# Reshaping a nanobody's loops against NosL

A lone tryptophan, set in a loop among other aromatic residues, marks this site on NosL, the nitrous oxide reductase accessory protein from Pseudomonadota. The binder is a 125-residue nanobody. Every structure and binding effect described here is predicted, and none is measured.

Target sequence: MKRRLFLAGLGAACCSRLLHAQALPKPDRKDLCPVCGMLVAKYPNWLATIVWPDGHAHFFDGAKDMFKFLQDLPKYAPGHRAGEISRILVTDFYNLERIDARQAWYVIGSDVYGPMGHEFVPLASKADAGDFQKEHKGRSVLAFDQISPALVAQVDAGKF

Starting nanobody: QVQLVESGGGSVQAGGSLRLSCAASGRTSFLFLMAWFRQAPGKERENVAVIELSGGSTYYAESVKGRFTISRDNAKNTVYLQMNSLKPEDTAVYYCAASVGVLPLSTKPEDYHYWGQGTQVTVSS

This is the structural model for those sequences.
């Protein structure tokens, strides 16, 4: 009784620690991108993720489809609002770390293609994005809030 | 920021064997294809073999099928070319190449982003 209440009652801090021991959600072998319908686990280096407050997630085979999803929630996630989103993650190109999409830098128009062709290549810092841009002939370096639906359509079509 | 270093080249008599190695270092996490190319004097650089690092799919030029085997050790970031039943026409500088991003298996040099400096293979009759 006391030890169970210690784990449950005093476990407000333990429950907070369990919540702080955040294992980032991982797609299983059968998870599909809700935008293009492809198996996400096939391209783990291109993983993007939206995490909702209840802990469920949507997975994407690249940042481009993640932006399409975010820019049309009534289509892809009816009843959900962008303000509800707990975390948005992309995979840093250089270190393969899952990073905050809102803090990442994106290179477009490079010679590096993702699973769906032309892509927003995520980098953890502006300096890394500059290095990538030089190395891979990137056309532009963009912050998250610079990526409009019109730009997503242009990248999707290869029109730089 | 990717360096490729070939080793294992040298001289051998026709019918002999050599094993080439290509060690990749630096920012290798996004490497997708690795390939061997070769260039004989006065000739165009030509593909010999390709391997997809994640799935292990391979391609071989017709002139080397059954004699050469490309393989990988992902833990060492290293790709190998086992060359058996060598012929004088296999004499060339052999280059390791790597690509990033998602591509079908490619034999075109322009699809490869990183190149080694090459290693000489000489097959005498």

Numbering is sequential along each chain, not by an antibody scheme. Initially, the binder's CDR1 lies against target F93, Y94 and L96, while CDR3 stretches from target W46 to the helical residues E135 and H136. Each design mutates the template, meaning the best binder so far, and is compared with it.

## 1. Positions 101 and 102

The first design changes G to E at position 101 and V to L at position 102, and is predicted to bind far more weakly than the template. Binder G101 only grazes target W46, V112 and Y113. Binder V102 nestles against target Y43, W46, G114 and P115, and makes a backbone hydrogen bond with Y113. The mutant has no reliable pose. Glutamate may crowd this spot, but the pair cannot be separated here.

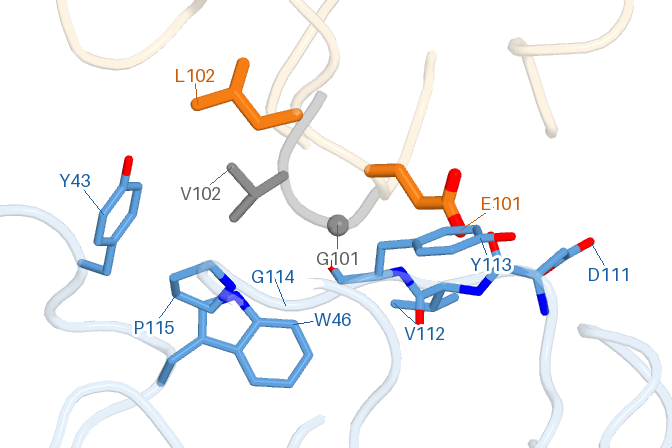
The mutations G to E at 101 and V to L at 102, overlaid on the earlier pose near target W46 and Y113, with old side chains gray, new ones orange and target residues blue. Each close-up shows one of several predicted models, with close polar atoms joined by dashes; a bond that most other predictions lack is treated as absent in the text.

## 2. Positions 101 and 114

Following G to S at position 101 and Y to W at position 114, the binder is expected to hold the target less tightly. Binder Y114 rests on target E135 and H136 and hydrogen-bonds to both. Tryptophan is bulkier and lacks the hydroxyl, though with two mutations and an uncertain pose, the cause stays open.

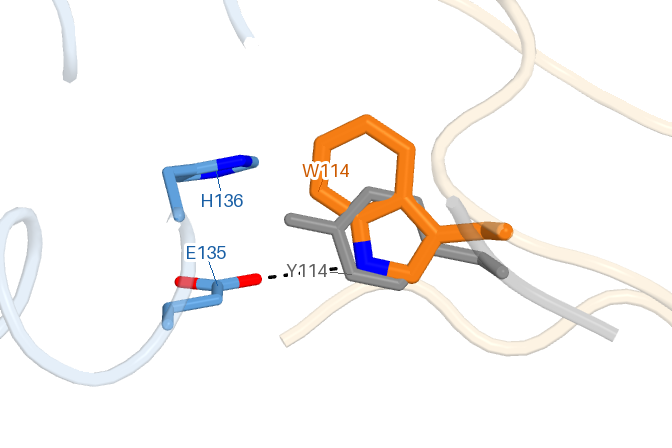
Y to W at 114, beside target E135 and H136.

## 3. Position 100

Carrying V to A at position 100, the binder forms a stronger predicted interaction and becomes the template. Valine touches target F93 and V112; alanine keeps only F93, while binder H113 now reaches V112. Binder V102 loses its backbone hydrogen bond, and binder Y114 loses its hold on target E135. These contacts do not readily explain the gain, though a smaller side chain may ease a tight fit.

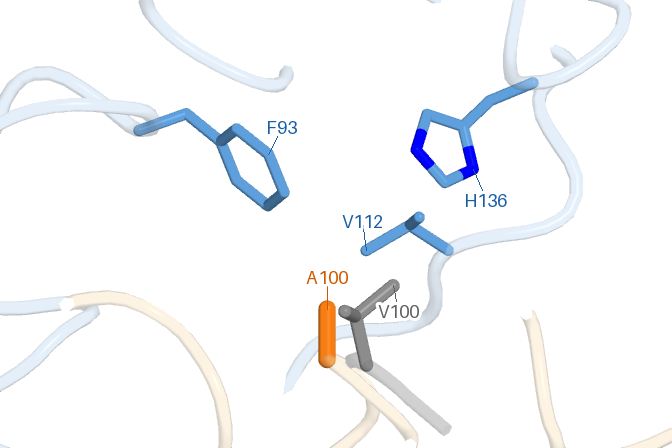
V to A at 100, with target F93 and V112.

## 4. Position 30

Next comes F to W at position 30, and the computed verdict is a large loss. In the template, binder F30 lies against target F93 and Y94. The mutant cannot be placed with confidence, suggesting too little room for tryptophan's double ring.

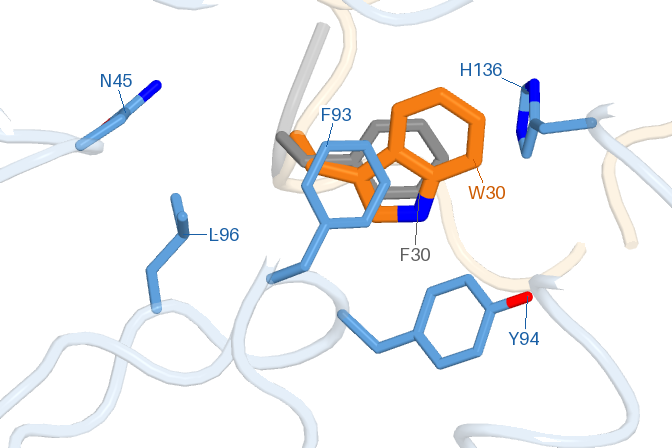
F to W at 30, near target N45, F93 and Y94.

## 5. Positions 101 and 102

All told, the variant with G to E at position 101 and V to I at position 102 is predicted to bind much more weakly. Binder G101 skims target Y113, and binder V102 sits among the target's Y43, W46, G114 and P115. No dependable pose emerges. Glutamate is common to this design and design 1, perhaps repelled by target D111, but it is never tested alone.

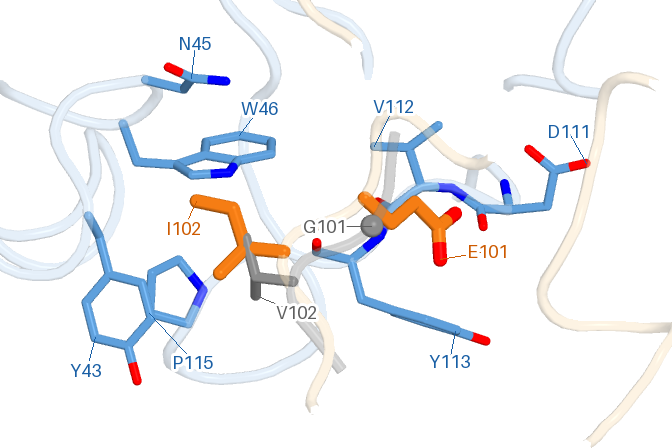
G to E at 101 and V to I at 102, overlaid on the earlier pose near target W46, D111 and Y113.

## 6. Position 100

The mutant with A to G at position 100 looks like a step backward in predicted binding. Glycine removes the methyl group that touches target F93 and makes the backbone more flexible. Either effect could account for the loss, and the pose is uncertain.

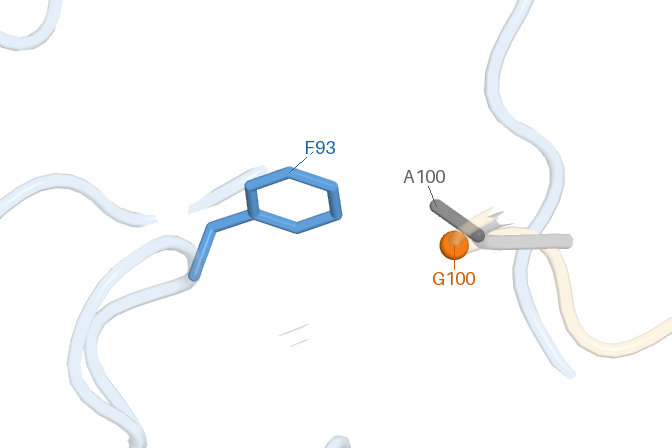
A to G at 100, beside target F93.

## 7. Position 100

With A to I at position 100, the modelled binding is far weaker than the template's. Alanine's contact with target F93 gives way to an unresolved pose. Since alanine also outperforms valine and glycine, this space seems to suit a methyl group and little more.

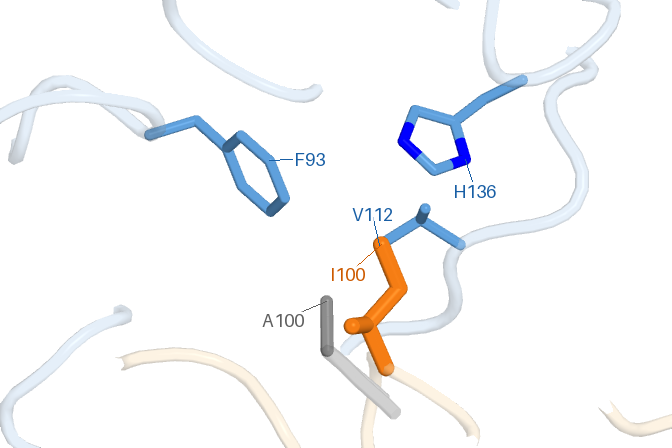
A to I at 100, among target F93, V112 and H136.

## 8. Position 27

Following R to F at position 27, the binder is expected to grip the target much less tightly. Binder R27 leans on target Y94 and forms a salt bridge with D128. Phenylalanine cannot pair with that charge, which may be why no convincing pose remains.

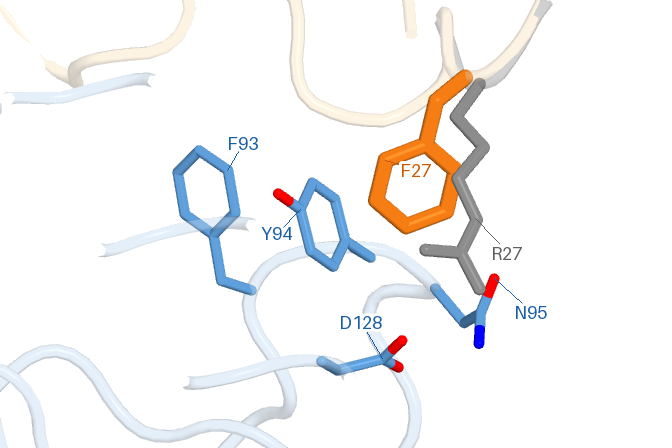
R to F at 27, overlaid on the earlier pose near target Y94 and D128.

## 9. Position 29

Carrying S to R at position 29, the design makes a stronger predicted interaction and takes over as template. Serine merely brushes target Y94 and L96, whereas arginine lies against L96 and hydrogen-bonds to the backbone of N95. Binder A100 also reaches target V112, and binder V102 regains its backbone bond with target Y113. Firmer seating of both loops may explain the gain.

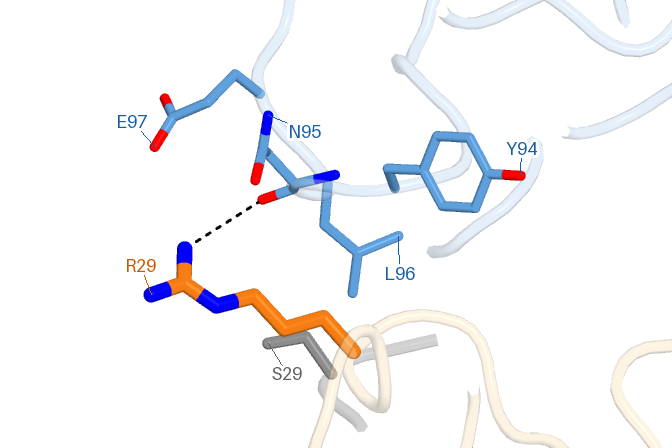
S to R at 29, with target Y94, N95 and L96.

## 10. Position 113

For H to L at position 113, the computed verdict is a heavy loss. Binder H113 touches target D111, V112 and H136 and hydrogen-bonds to the D111 backbone. The mutant's placement is unreliable, plausibly because leucine's side chain cannot supply that bond.

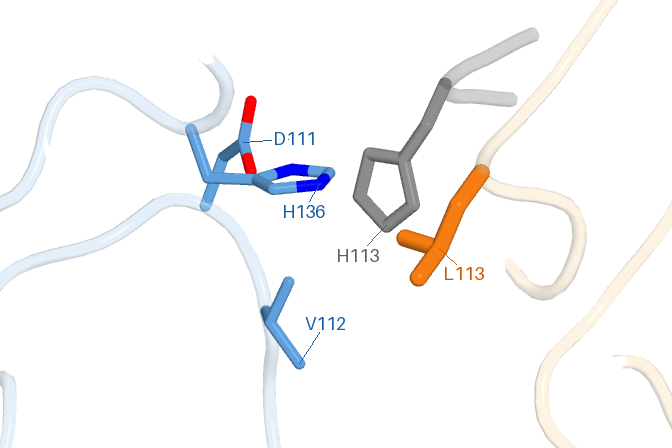
H to L at 113, among target D111, V112 and H136.

## 11. Position 27

Overall, the variant with R to E at position 27 is predicted to bind far more weakly. It replaces the partner of target D128 with a like charge, near target D131 and E135 as well, and yields no trustworthy pose. Together with design 8, this suggests that the acidic patch favors a positive side chain.

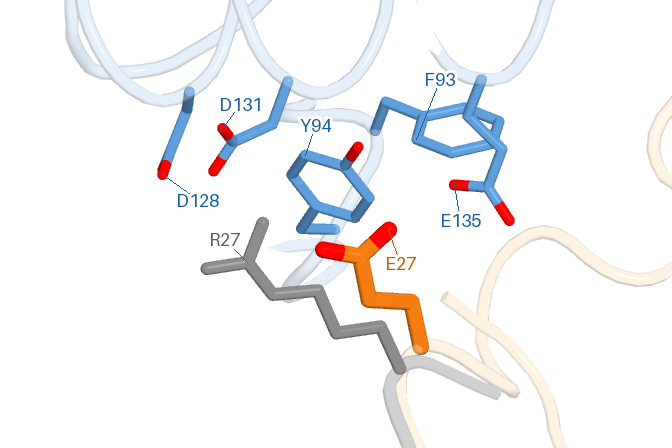
R to E at 27, overlaid on the earlier pose near target D128, D131 and E135.

## 12. Position 101

The mutant with G to M at position 101 looks like a big step backward in modelled binding. Glycine makes only glancing contact with target V112 and Y113, and methionine leaves the pose undetermined. Methionine is uncharged, so length alone may be a problem here: a lightly touching glycine need not mean spare room.

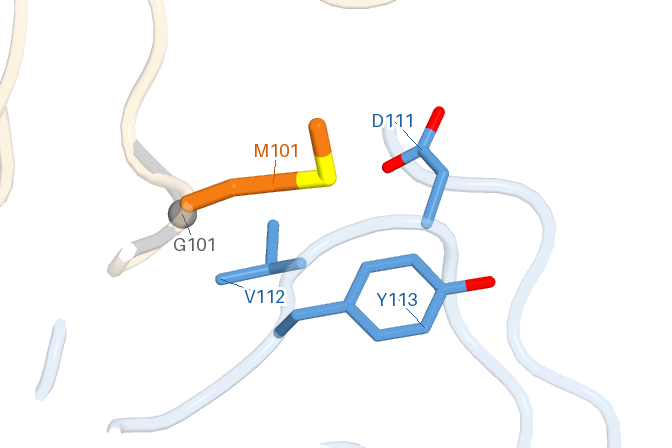
G to M at 101, overlaid on the earlier pose near target V112 and Y113.

## 13. Position 114

With Y to F at position 114, the binder's predicted affinity falls far below the template's. Binder Y114 rests against target H136 and hydrogen-bonds to it. Although the mutant's pose is uncertain, only the hydroxyl is removed, which points to that group as important.

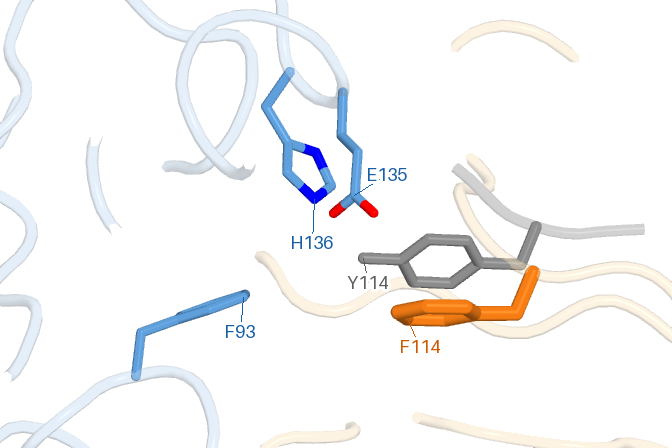
Y to F at 114, beside target E135 and H136.

## 14. Positions 27 and 30

Following R to I at position 27 and F to Y at position 30, the design is expected to bind much less tightly. Isoleucine cannot keep the salt bridge to target D128, and tyrosine enlarges the ring lying against target F93. No credible pose is found, and either mutation could be responsible.

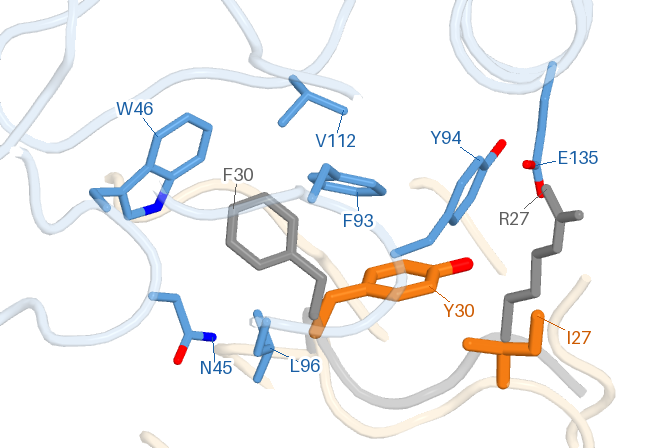
R to I at 27 and F to Y at 30, near target N45, F93 and Y94.

## 15. Positions 101 and 102

Carrying G to S at position 101 and V to L at position 102, the binder roughly matches the template in predicted strength, so the template stays. Serine presses on target Y113 and hydrogen-bonds to the backbones of D111 and Y113. Leucine keeps valine's contacts except target W46. The effects may cancel. Both residues can evidently be accommodated, which shifts suspicion to their partner mutations in designs 1 and 2.

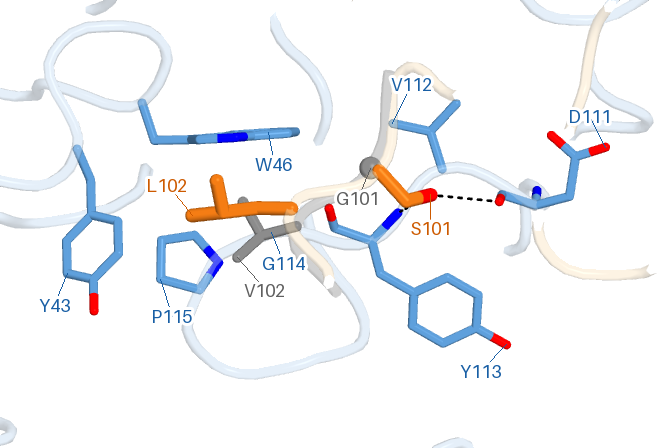
G to S at 101 and V to L at 102, with target W46, D111 and Y113.

## 16. Position 30

For F to N at position 30, the computed verdict is a large gain, making this the new template. Asparagine retains phenylalanine's contact with target F93, touches L96 and hydrogen-bonds to N45, although binder A100 loses target V112. A compact polar group seems to suit this spot better than a ring, probably by satisfying N45.

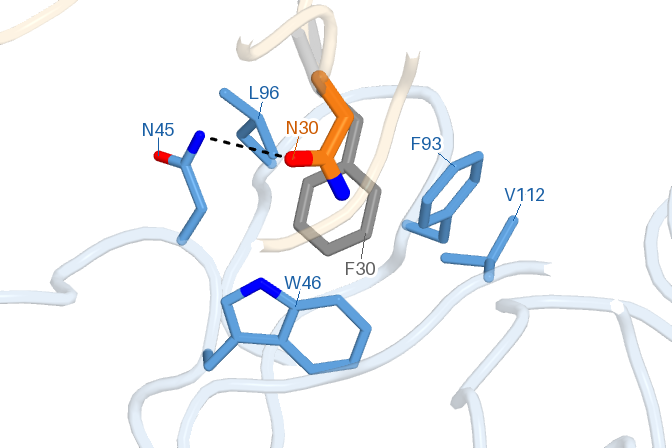
F to N at 30, with target N45, F93 and L96.

## 17. Positions 29 and 55

Taken as a whole, the variant with R to S at position 29 and G to E at position 55 is predicted to bind more strongly, and both mutations are kept. The restored serine still touches target L96, but gives up N95 and hydrogen-bonds to the Y94 backbone instead. Binder N30 loses target L96. In CDR2, G55 has no lasting contact, while E55 just reaches target K42. Charge attraction may help, but neither mutation can be credited alone.

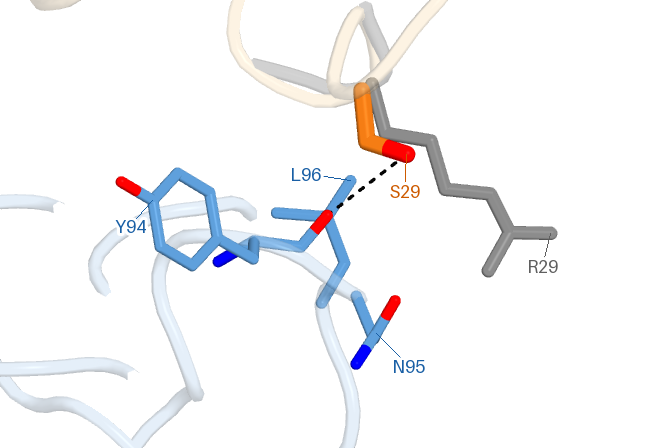
R to S at 29, beside target Y94, N95 and L96.

## What this target favors

Design 17 is the overall best, with a confidently modelled interface and far stronger predicted binding than the start. Its net changes are F to N at position 30, G to E at position 55 and V to A at position 100.

Final nanobody: QVQLVESGGGSVQAGGSLRLSCAASGRTSNLFLMAWFRQAPGKERENVAVIELSEGSTYYAESVKGRFTISRDNAKNTVYLQMNSLKPEDTAVYYCAASAGVLPLSTKPEDYHYWGQGTQVTVSS

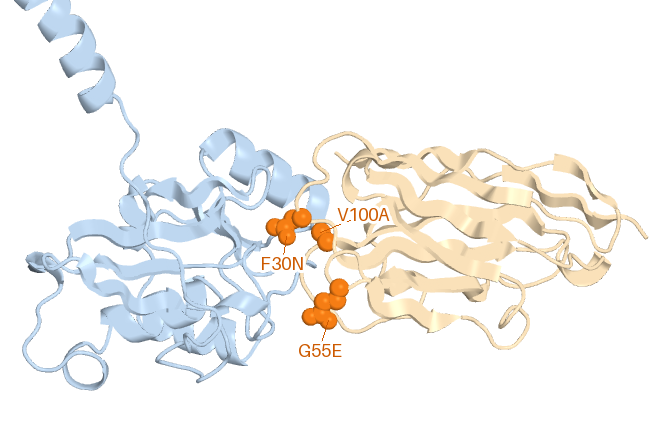
The final complex, with the target pale blue, the binder pale orange and side chains that differ from the start as orange spheres.

In CDR1, the predictions favor binder R27, which lies on target Y94 and pairs with D128 and D131, and a small polar N30, which hydrogen-bonds to target N45 and the F93 backbone. Position 29 accepts serine or arginine, each able to bond to the target backbone beside L96. The value of binder E55 remains unproven.

In CDR3, they favor alanine at 100 against target F93, glycine or possibly serine at 101, and an aliphatic residue such as valine at 102, beside target Y43 and W46. Binder H113 and Y114 supply hydrogen-bonding rings for the target's D111 backbone and H136, respectively, while the backbone of framework Q1 bonds to target E135.

The predictions disfavor losing the positive charge at 27, enlarging the ring at 30, placing glycine or a branched residue at 100, putting a long side chain at 101, and removing the polar groups at 113 or 114.